Mutating a minibinder against a Methanospirillum NADH dehydrogenase subunit

A phenylalanine on one of the target's helices was the most distinctive residue of this site, with the starting binder's second and third helices gathered around its ring. The target was an NADH dehydrogenase subunit from Methanospirillum, possibly just one domain of it, and the binder had 64 residues. All structures and outcomes here were computed, and none was measured experimentally.

Target sequence: MRKEGQETIEVTLQTLASEVQKQKDIGSRLVQICCARIGDDFELHYSFEHVDQDQKFKFVDLKLITDAGSPINSITGIYFAAFGYENEISDLYGLKIQGNLLDFKGTFITTSIPYPFGKPTVAKKEGA

Starting binder: QRLYRRVMREAREARAELAKRNSEKAEILLEILEKFMKYVEENDLSEDELRQAASQMFRPVRAQ

Here is the predicted structure of the unmutated complex.
């Protein structure tokens, strides 16, 4: 009985905000946002959880695959606490996340070399 | 709301410390801290989201 309650929904740059809003509307909390480099592209996971009417946790993963040059709309207008995850991802990977309500402009992670090698190869302690 | 009062007290203390540092970095952080405090004051964040936001604001450099 441990395999149910997890769902992955593939989203695009254009559908991300609406799918995040659906999570807000059902009372989900934002768990985290993480990013992995896949070749020349990036795979982002926006993770949410909520408790259904049966008192069971349901986990939803919104999966976005994008490239380095395409701006990503911030979700801080829907989930304020996303600001830190978005700043961290931008600092580590150089992705362009637009509209973050608390944009640290590359200073969120104190490192000696922002965007090591132009592509993130120095992992920030993997928490995801 | 005891979490709210604690978060805002810590924010005010951080603001006071940053104000002592006459540096460009401190100036940037002060601006962001003011935006954080204004948002939290003007919006009714759940306890979970407030805790999550505060943990990102005050401990971005090291995890304990």
């Amino acid at each position: 009985m441990r395999k149910e309650g997890q769902e992955t929904i593939e989203v695009t740059l254009q559908t991300l905000a609406s799918e995040v809003q659906k999570q807000k509307d059902i009372g989900s909390r934002l768990v985290q946002i993480c990013c992995a480099r896949i070749g020349d592209d990036f795979e982002l996971h926006y993770s949410f959880e909520h408790v259904d009417q049966d008192q069971k946790f349901k986990f939803v993963d919104l999966k976005l695959i994008t490239d380095a040059g395409s701006p990503i709309n911030s979700i801080t207008g829907i989930y304020f606490a996303a600001f830190g995850y978005e700043n961290e991802i931008s600092d580590l990977y150089g992705l362009k996340i637009q509209g973050n309500l608390l944009d640290f402009k590359g200073t969120f992670i104190t490192t000696s070399i922002p965007y090591p090698f132009g592509k993130p190869t120095v992992a920030k302690k993997e928490g995801a | 709301q005891r979490l709210y009062r604690r978060v805002m007290r810590e924010a005010r203390e951080a603001r006071a410390e940053l104000a002592k540092r006459n540096s460009e970095k401190a100036e940037i952080l002060l601006e962001i801290l003011e935006k954080f405090m204004k948002y939290v004051e003007e919006n009714d964040l759940s306890e979970d989201e407030l805790r999550q936001a505060a943990s990102q604001m005050f401990r971005p450099v090291r995890a304990q």

Trial 1 was Q56I, in the binder's third helix. Gln56 had lain against the target's Phe83, Gly84 and Tyr85 and hydrogen-bonded to the backbone of Ala81, Gly84 and Tyr85. The mutant was predicted to be a better binder and became the current lead. The pose shifted, and Ile56 met Ala81, Phe83, Tyr85 and Phe108, while the binder's Glu49 lost its backbone hydrogen bonds. This largely aromatic patch probably rewarded nonpolar contact more than hydrogen bonding.

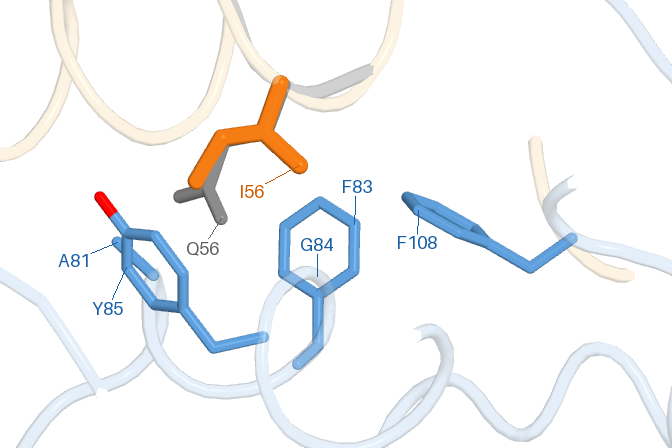
Q56I near target Ala81, Phe83, Gly84, Tyr85 and Phe108, with the old binder overlaid on the new pose (old side chain gray, new orange, target blue). Here and below, any dashes link polar atoms that lie close in one sampled model; the description keeps to bonds found in a majority of the models.

Trial 2 made E49D in the same helix, where Glu49 formed a salt bridge with the target's Lys24. The prediction was a loss of affinity. Asp49 kept the salt bridge and the binder's Glu17 picked up target Pro114, so the contacts did not explain the drop.

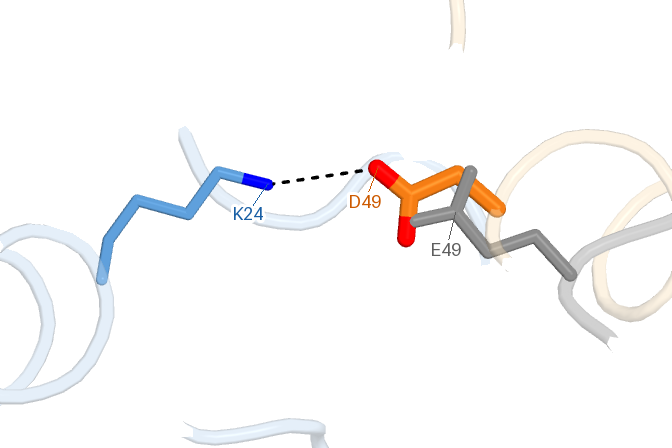
E49D beside target Lys24.

Trial 3 was K35L, in the second helix, where Lys35 only grazed the target's Leu101 and Leu102. The change was neutral for predicted binding and was not kept. Leu35 made equally little contact, suggesting the position was too peripheral for extra hydrophobicity to pay.

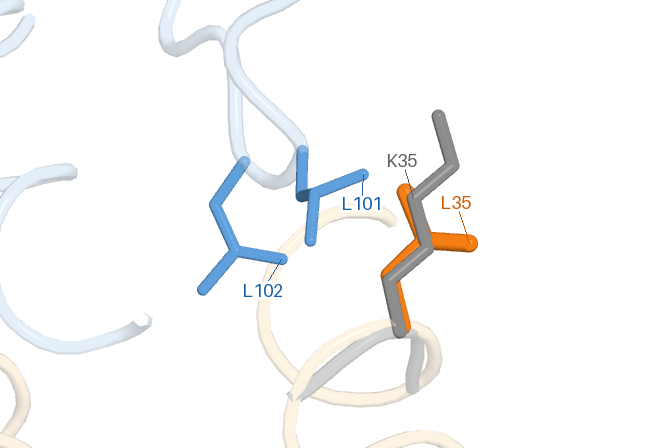
K35L near target Leu101 and Leu102.

Trial 4 tried F36M, also in the second helix. Phe36 had rested against the target's Phe80 and Leu102. With the mutation in place, predicted binding fell sharply. The complex could no longer be modelled reliably, leaving no new contacts to read. A flexible methionine may have been a poor substitute for a broad, rigid ring.

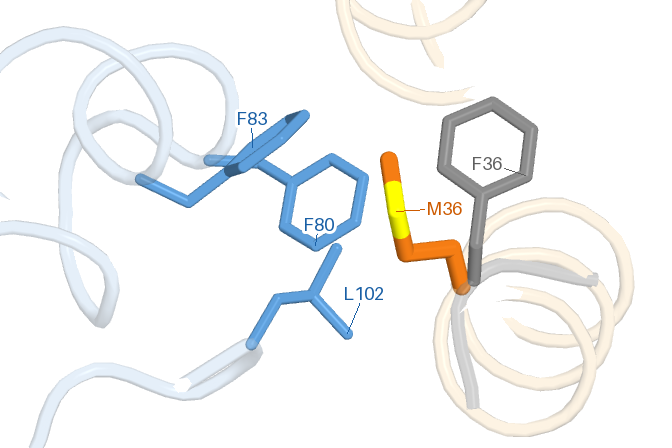
F36M overlaid on the earlier pose, with target Phe80, Phe83 and Leu102.

Trial 5 was I56P, replacing the isoleucine that touched target Ala81, Phe83, Tyr85 and Phe108. Modelled binding moved downward from the current lead. Pro56 contacted Phe83, Gly84 and Phe108 but missed Ala81 and Tyr85, and the binder's Asp48 gained a salt bridge to target Arg29. Proline's shorter reach and its tendency to distort helices could both have contributed.

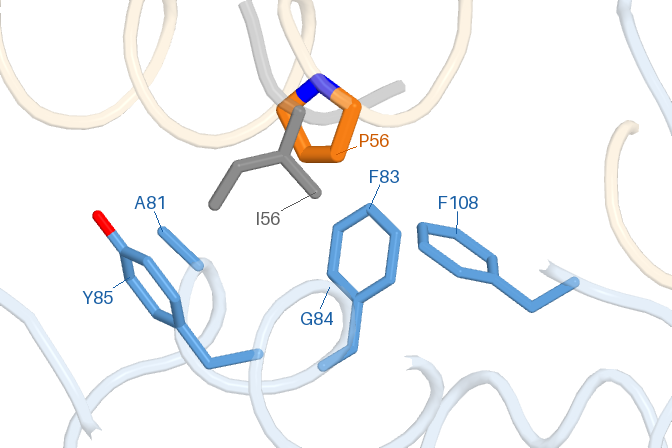
I56P among target Ala81, Phe83, Gly84, Tyr85 and Phe108.

Trial 6 made L29H in the second helix, where Leu29 touched the target's Phe104, Thr111 and Ile113. This was likely a better binder, by prediction, and became the current lead. In a shifted pose, His29 stayed on Phe104 and hydrogen-bonded to both the side chain and backbone of Thr107. The binder's Lys25 reached Thr107, Ile28 reached Phe104, and Glu49 regained its bond to the Phe80 backbone, though Ile56 left Phe108. A ring with polar nitrogens plausibly suited a loop offering both aromatic and polar partners.

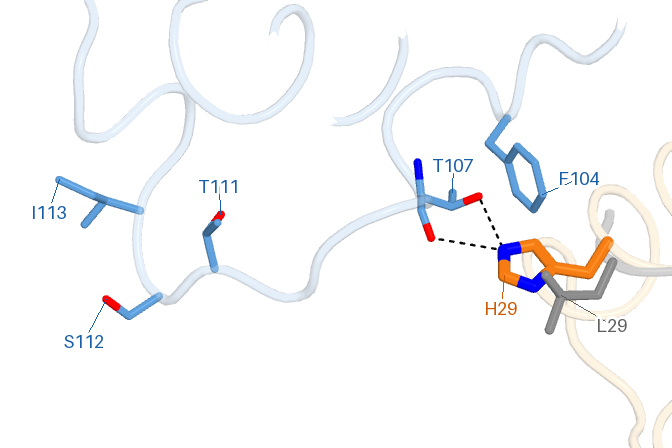
L29H with target Phe104, Thr107, Thr111, Ser112 and Ile113.

Trial 7 combined H29M, K35Q and E49Q. His29 had engaged target Phe104 and Thr107, Lys35 had skimmed Leu101 and Leu102, and Glu49 had bonded to Lys24 and the backbone of Phe80 and Ala81. The predicted outcome was a large loss of affinity. The pose moved, Met29 settled on Thr111 and Ile113, Gln35 stayed marginal, and Gln49 only brushed Lys24. Binder contacts with Pro114 and Phe108 appeared, while others with Phe80, Phe104 and Thr107 disappeared. The lost polar bonds at 29 and 49 were plausible causes, but the mutations could not be separated.

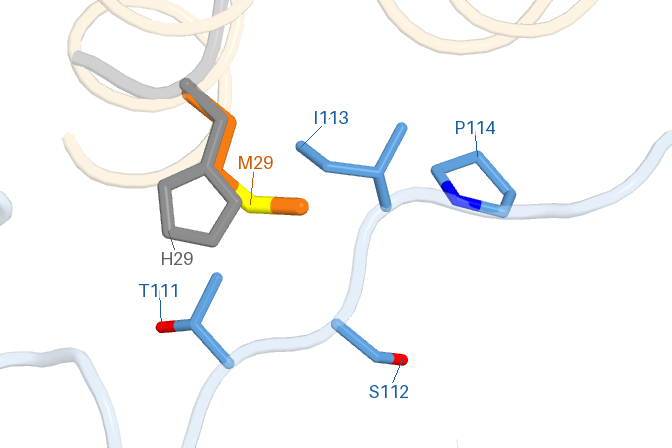
H29M, with the old binder overlaid on the new pose, near target Thr111, Ser112, Ile113 and Pro114.

Trial 8 applied E49D to the current lead, whose Glu49 held the target's Lys24 and the backbone of Phe80 and Ala81. The change hurt predicted binding. Asp49 retained only the salt bridge, so in this pose the shorter side chain apparently could not serve both the lysine and the backbone.

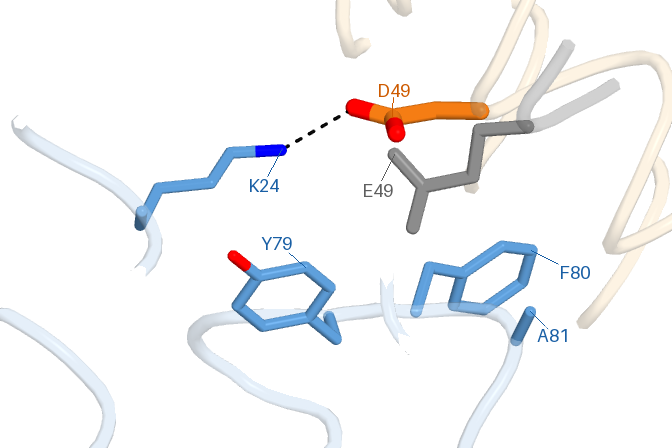
E49D with target Lys24, Tyr79, Phe80 and Ala81.

Trial 9 combined I28F, E49D and P60H. Ile28 had touched target Phe104, Glu49 had the same partners as before, and Pro60, in the third helix, had no consistent contact. With these in place, predicted binding rose, and all three mutations entered the current lead. Phe28 lay against Phe104 and Lys105, and His60 against Phe104 and Phe108. Asp49 gave up Lys24, kept the backbone bonds, and nestled against Tyr79 and Phe80. Elsewhere, the binder's Asp48 met Arg29 and Gln52 bonded to the Val31 backbone, while His29 lost its hydrogen bonds to Thr107 and Lys25 left that residue too.

The added rings around Phe104 offered a reasonable explanation, but no mutation could be credited individually. Since E49D alone had twice lowered predicted affinity, it may have been helpful only in this company, or simply carried along.

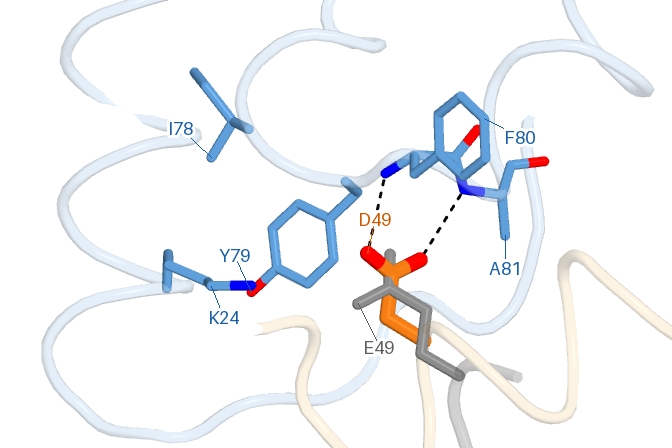
E49D with target Lys24, Ile78, Tyr79, Phe80 and Ala81.

Trial 10 was D49V, replacing the aspartate that sat against target Tyr79 and Phe80 and bonded to the Phe80 and Ala81 backbone. Modelled binding went down. Val49 hardly reached Phe80 and Ala81, and the Asp48 and Gln52 contacts gained in trial 9 vanished, although His29 and His60 found hydrogen bonds to Thr107 and the Phe108 backbone, respectively. Valine's side chain cannot hydrogen-bond, which probably mattered next to exposed target backbone.

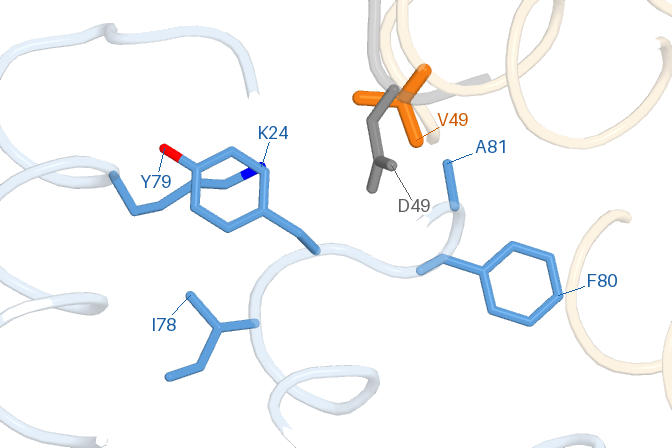
D49V with target Lys24, Ile78, Tyr79, Phe80 and Ala81.

Trial 11 tried D48F, where the binder's Asp48 leaned on the target's Arg29. The mutant was predicted to be a poorer binder than the current lead. Phe48 still touched Arg29, but neighboring Asp49 traded its contacts with Tyr79 and Phe80 for a salt bridge to Lys24. The cost may therefore have been indirect, with the bulky ring unsettling its neighbor.

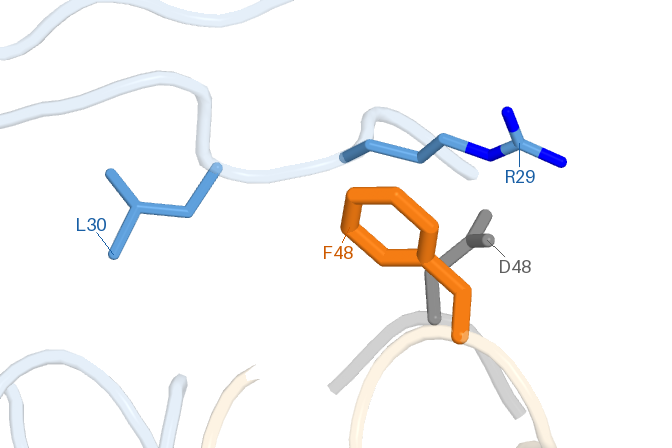
D48F near target Arg29 and Leu30.

Trial 12 made F36I, replacing the ring that met target Phe80 and Leu102. The prediction was a steep loss of affinity. As with methionine, no trustworthy binding pose emerged. Together the two mutations suggested that hydrophobicity alone was insufficient and that this spot needed phenylalanine's size or flat shape.

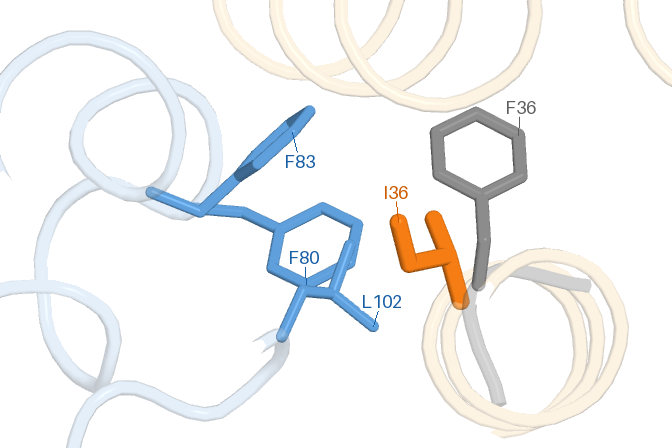
F36I overlaid on the earlier pose, with target Phe80, Phe83 and Leu102.

Trial 13 was M57N, in the third helix, where Met57 spanned the target's Phe83 and Phe104. The change badly hurt predicted binding. Asn57 scarcely reached either ring, the binder's Ile56 slid from Ala81 and Tyr85 to Gly84 and Phe108, and Gln52 came to rest on Tyr85. A short polar side chain presumably left a nonpolar space unfilled.

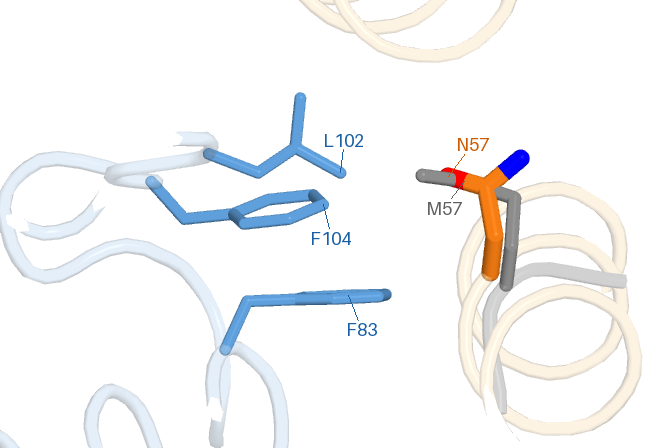
M57N with target Phe83, Leu102 and Phe104.

Trial 14 tried Q52D. The binder's Gln52 had touched target Ala81 and hydrogen-bonded to Tyr85 and the backbone of Leu30 and Val31. Predicted binding stayed about level, and the mutation was not kept. Asp52 exchanged all those contacts for a salt bridge to Arg29, which seemed to compensate.

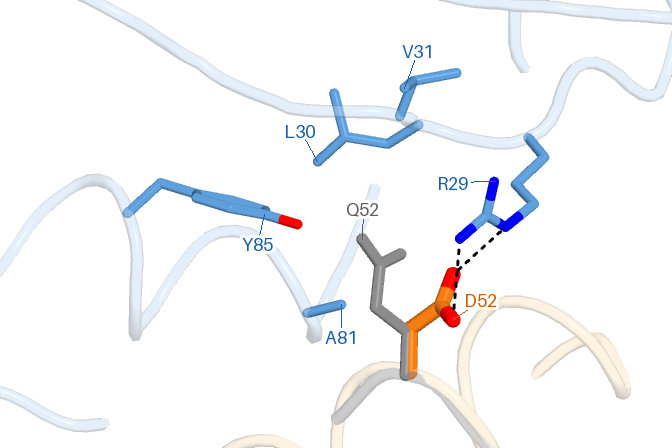
Q52D with target Arg29, Leu30, Val31, Ala81 and Tyr85.

Trial 15 combined D49N, Q52N and M57L. Asp49 had engaged target Tyr79, Phe80 and Ala81, Gln52 had linked Leu30, Val31, Ala81 and Tyr85, and Met57 had spanned Phe83 and Phe104. Modelled binding moved far downward. Asn49 preserved the aspartate's contacts, but Asn52 only skimmed Ala81, and Leu57 made little contact with either ring. Ile56 lost Ala81 and Tyr85, while His60 bonded to the Phe108 backbone. The shorter side chains at 52 and 57 were the likelier causes, though neither mutation was tested alone.

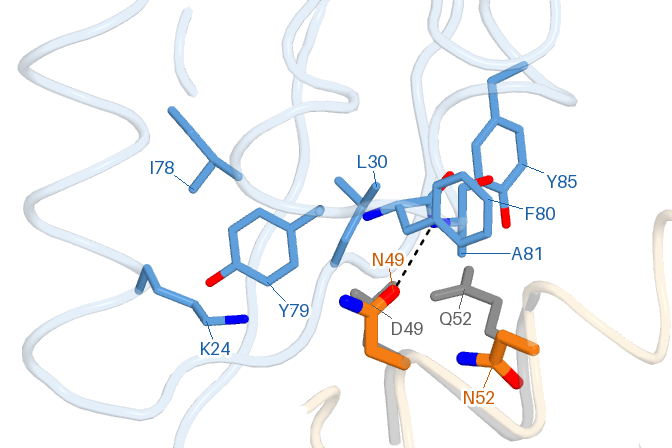
D49N and Q52N with target Lys24, Leu30, Ile78, Tyr79, Phe80, Ala81 and Tyr85.

Trial 16 was Y39W, in the second helix, where Tyr39 lay against the target's Phe80 and Leu101. The mutant was predicted to be on par with the current lead and was not kept. Trp39 had the same partners, while Gln52 lost its bond to Val31 and Ile56 left Ala81. The larger ring apparently fitted without adding anything useful.

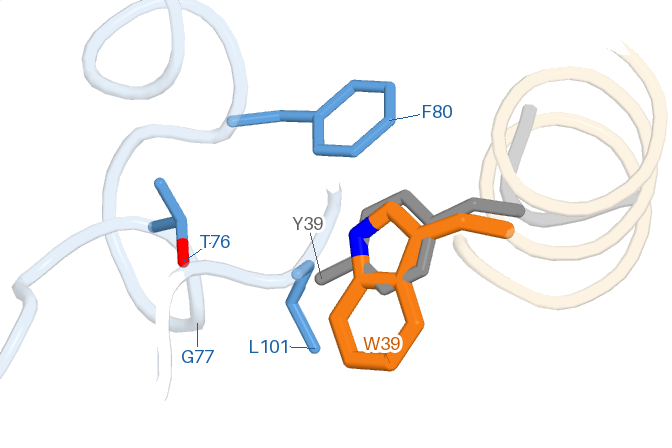
Y39W with target Thr76, Gly77, Phe80 and Leu101.

The best design overall was the one from trial 9, carrying I28F, L29H, E49D, Q56I and P60H. It was predicted to bind far better than the starting design, with a confidently modelled interface.

Final binder: QRLYRRVMREAREARAELAKRNSEKAEFHLEILEKFMKYVEENDLSEDDLRQAASIMFRHVRAQ

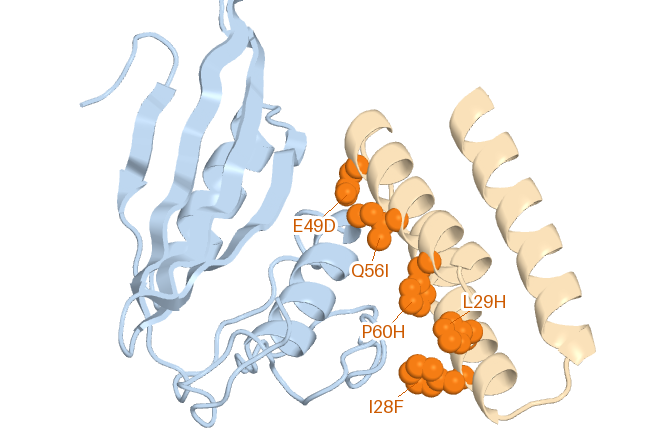
The final complex, with the target pale blue, the binder pale orange and the mutated side chains as orange spheres.

For this target, the predictions favored broad nonpolar coverage of Phe80, Phe83, Leu102 and Phe104. On the binder, that meant Phe36 against Phe80 and Leu102, a long hydrophobic Met57 across Phe83 and Phe104, and Ile56 beside Phe83 and Tyr85. Tyrosine and tryptophan served about equally at 39, while Ile32, Leu45 and Ala53 completed the surface but were never varied. Rings at 28 and 60 flanked Phe104 in the best design, although their benefit was seen only as part of a combination.

Around that surface, the predictions favored histidine over leucine at 29, a hydrogen-bonding side chain at 49 able to reach the target's Phe80 and Ala81 backbone, and either glutamine or aspartate at 52. The choice between glutamate and aspartate at 49 appeared to depend on the rest of the design, and leucine at 35 made little difference. They argued against methionine or isoleucine at 36, phenylalanine at 48, valine at 49, proline at 56, and side chains at 57 too short to reach the target's rings.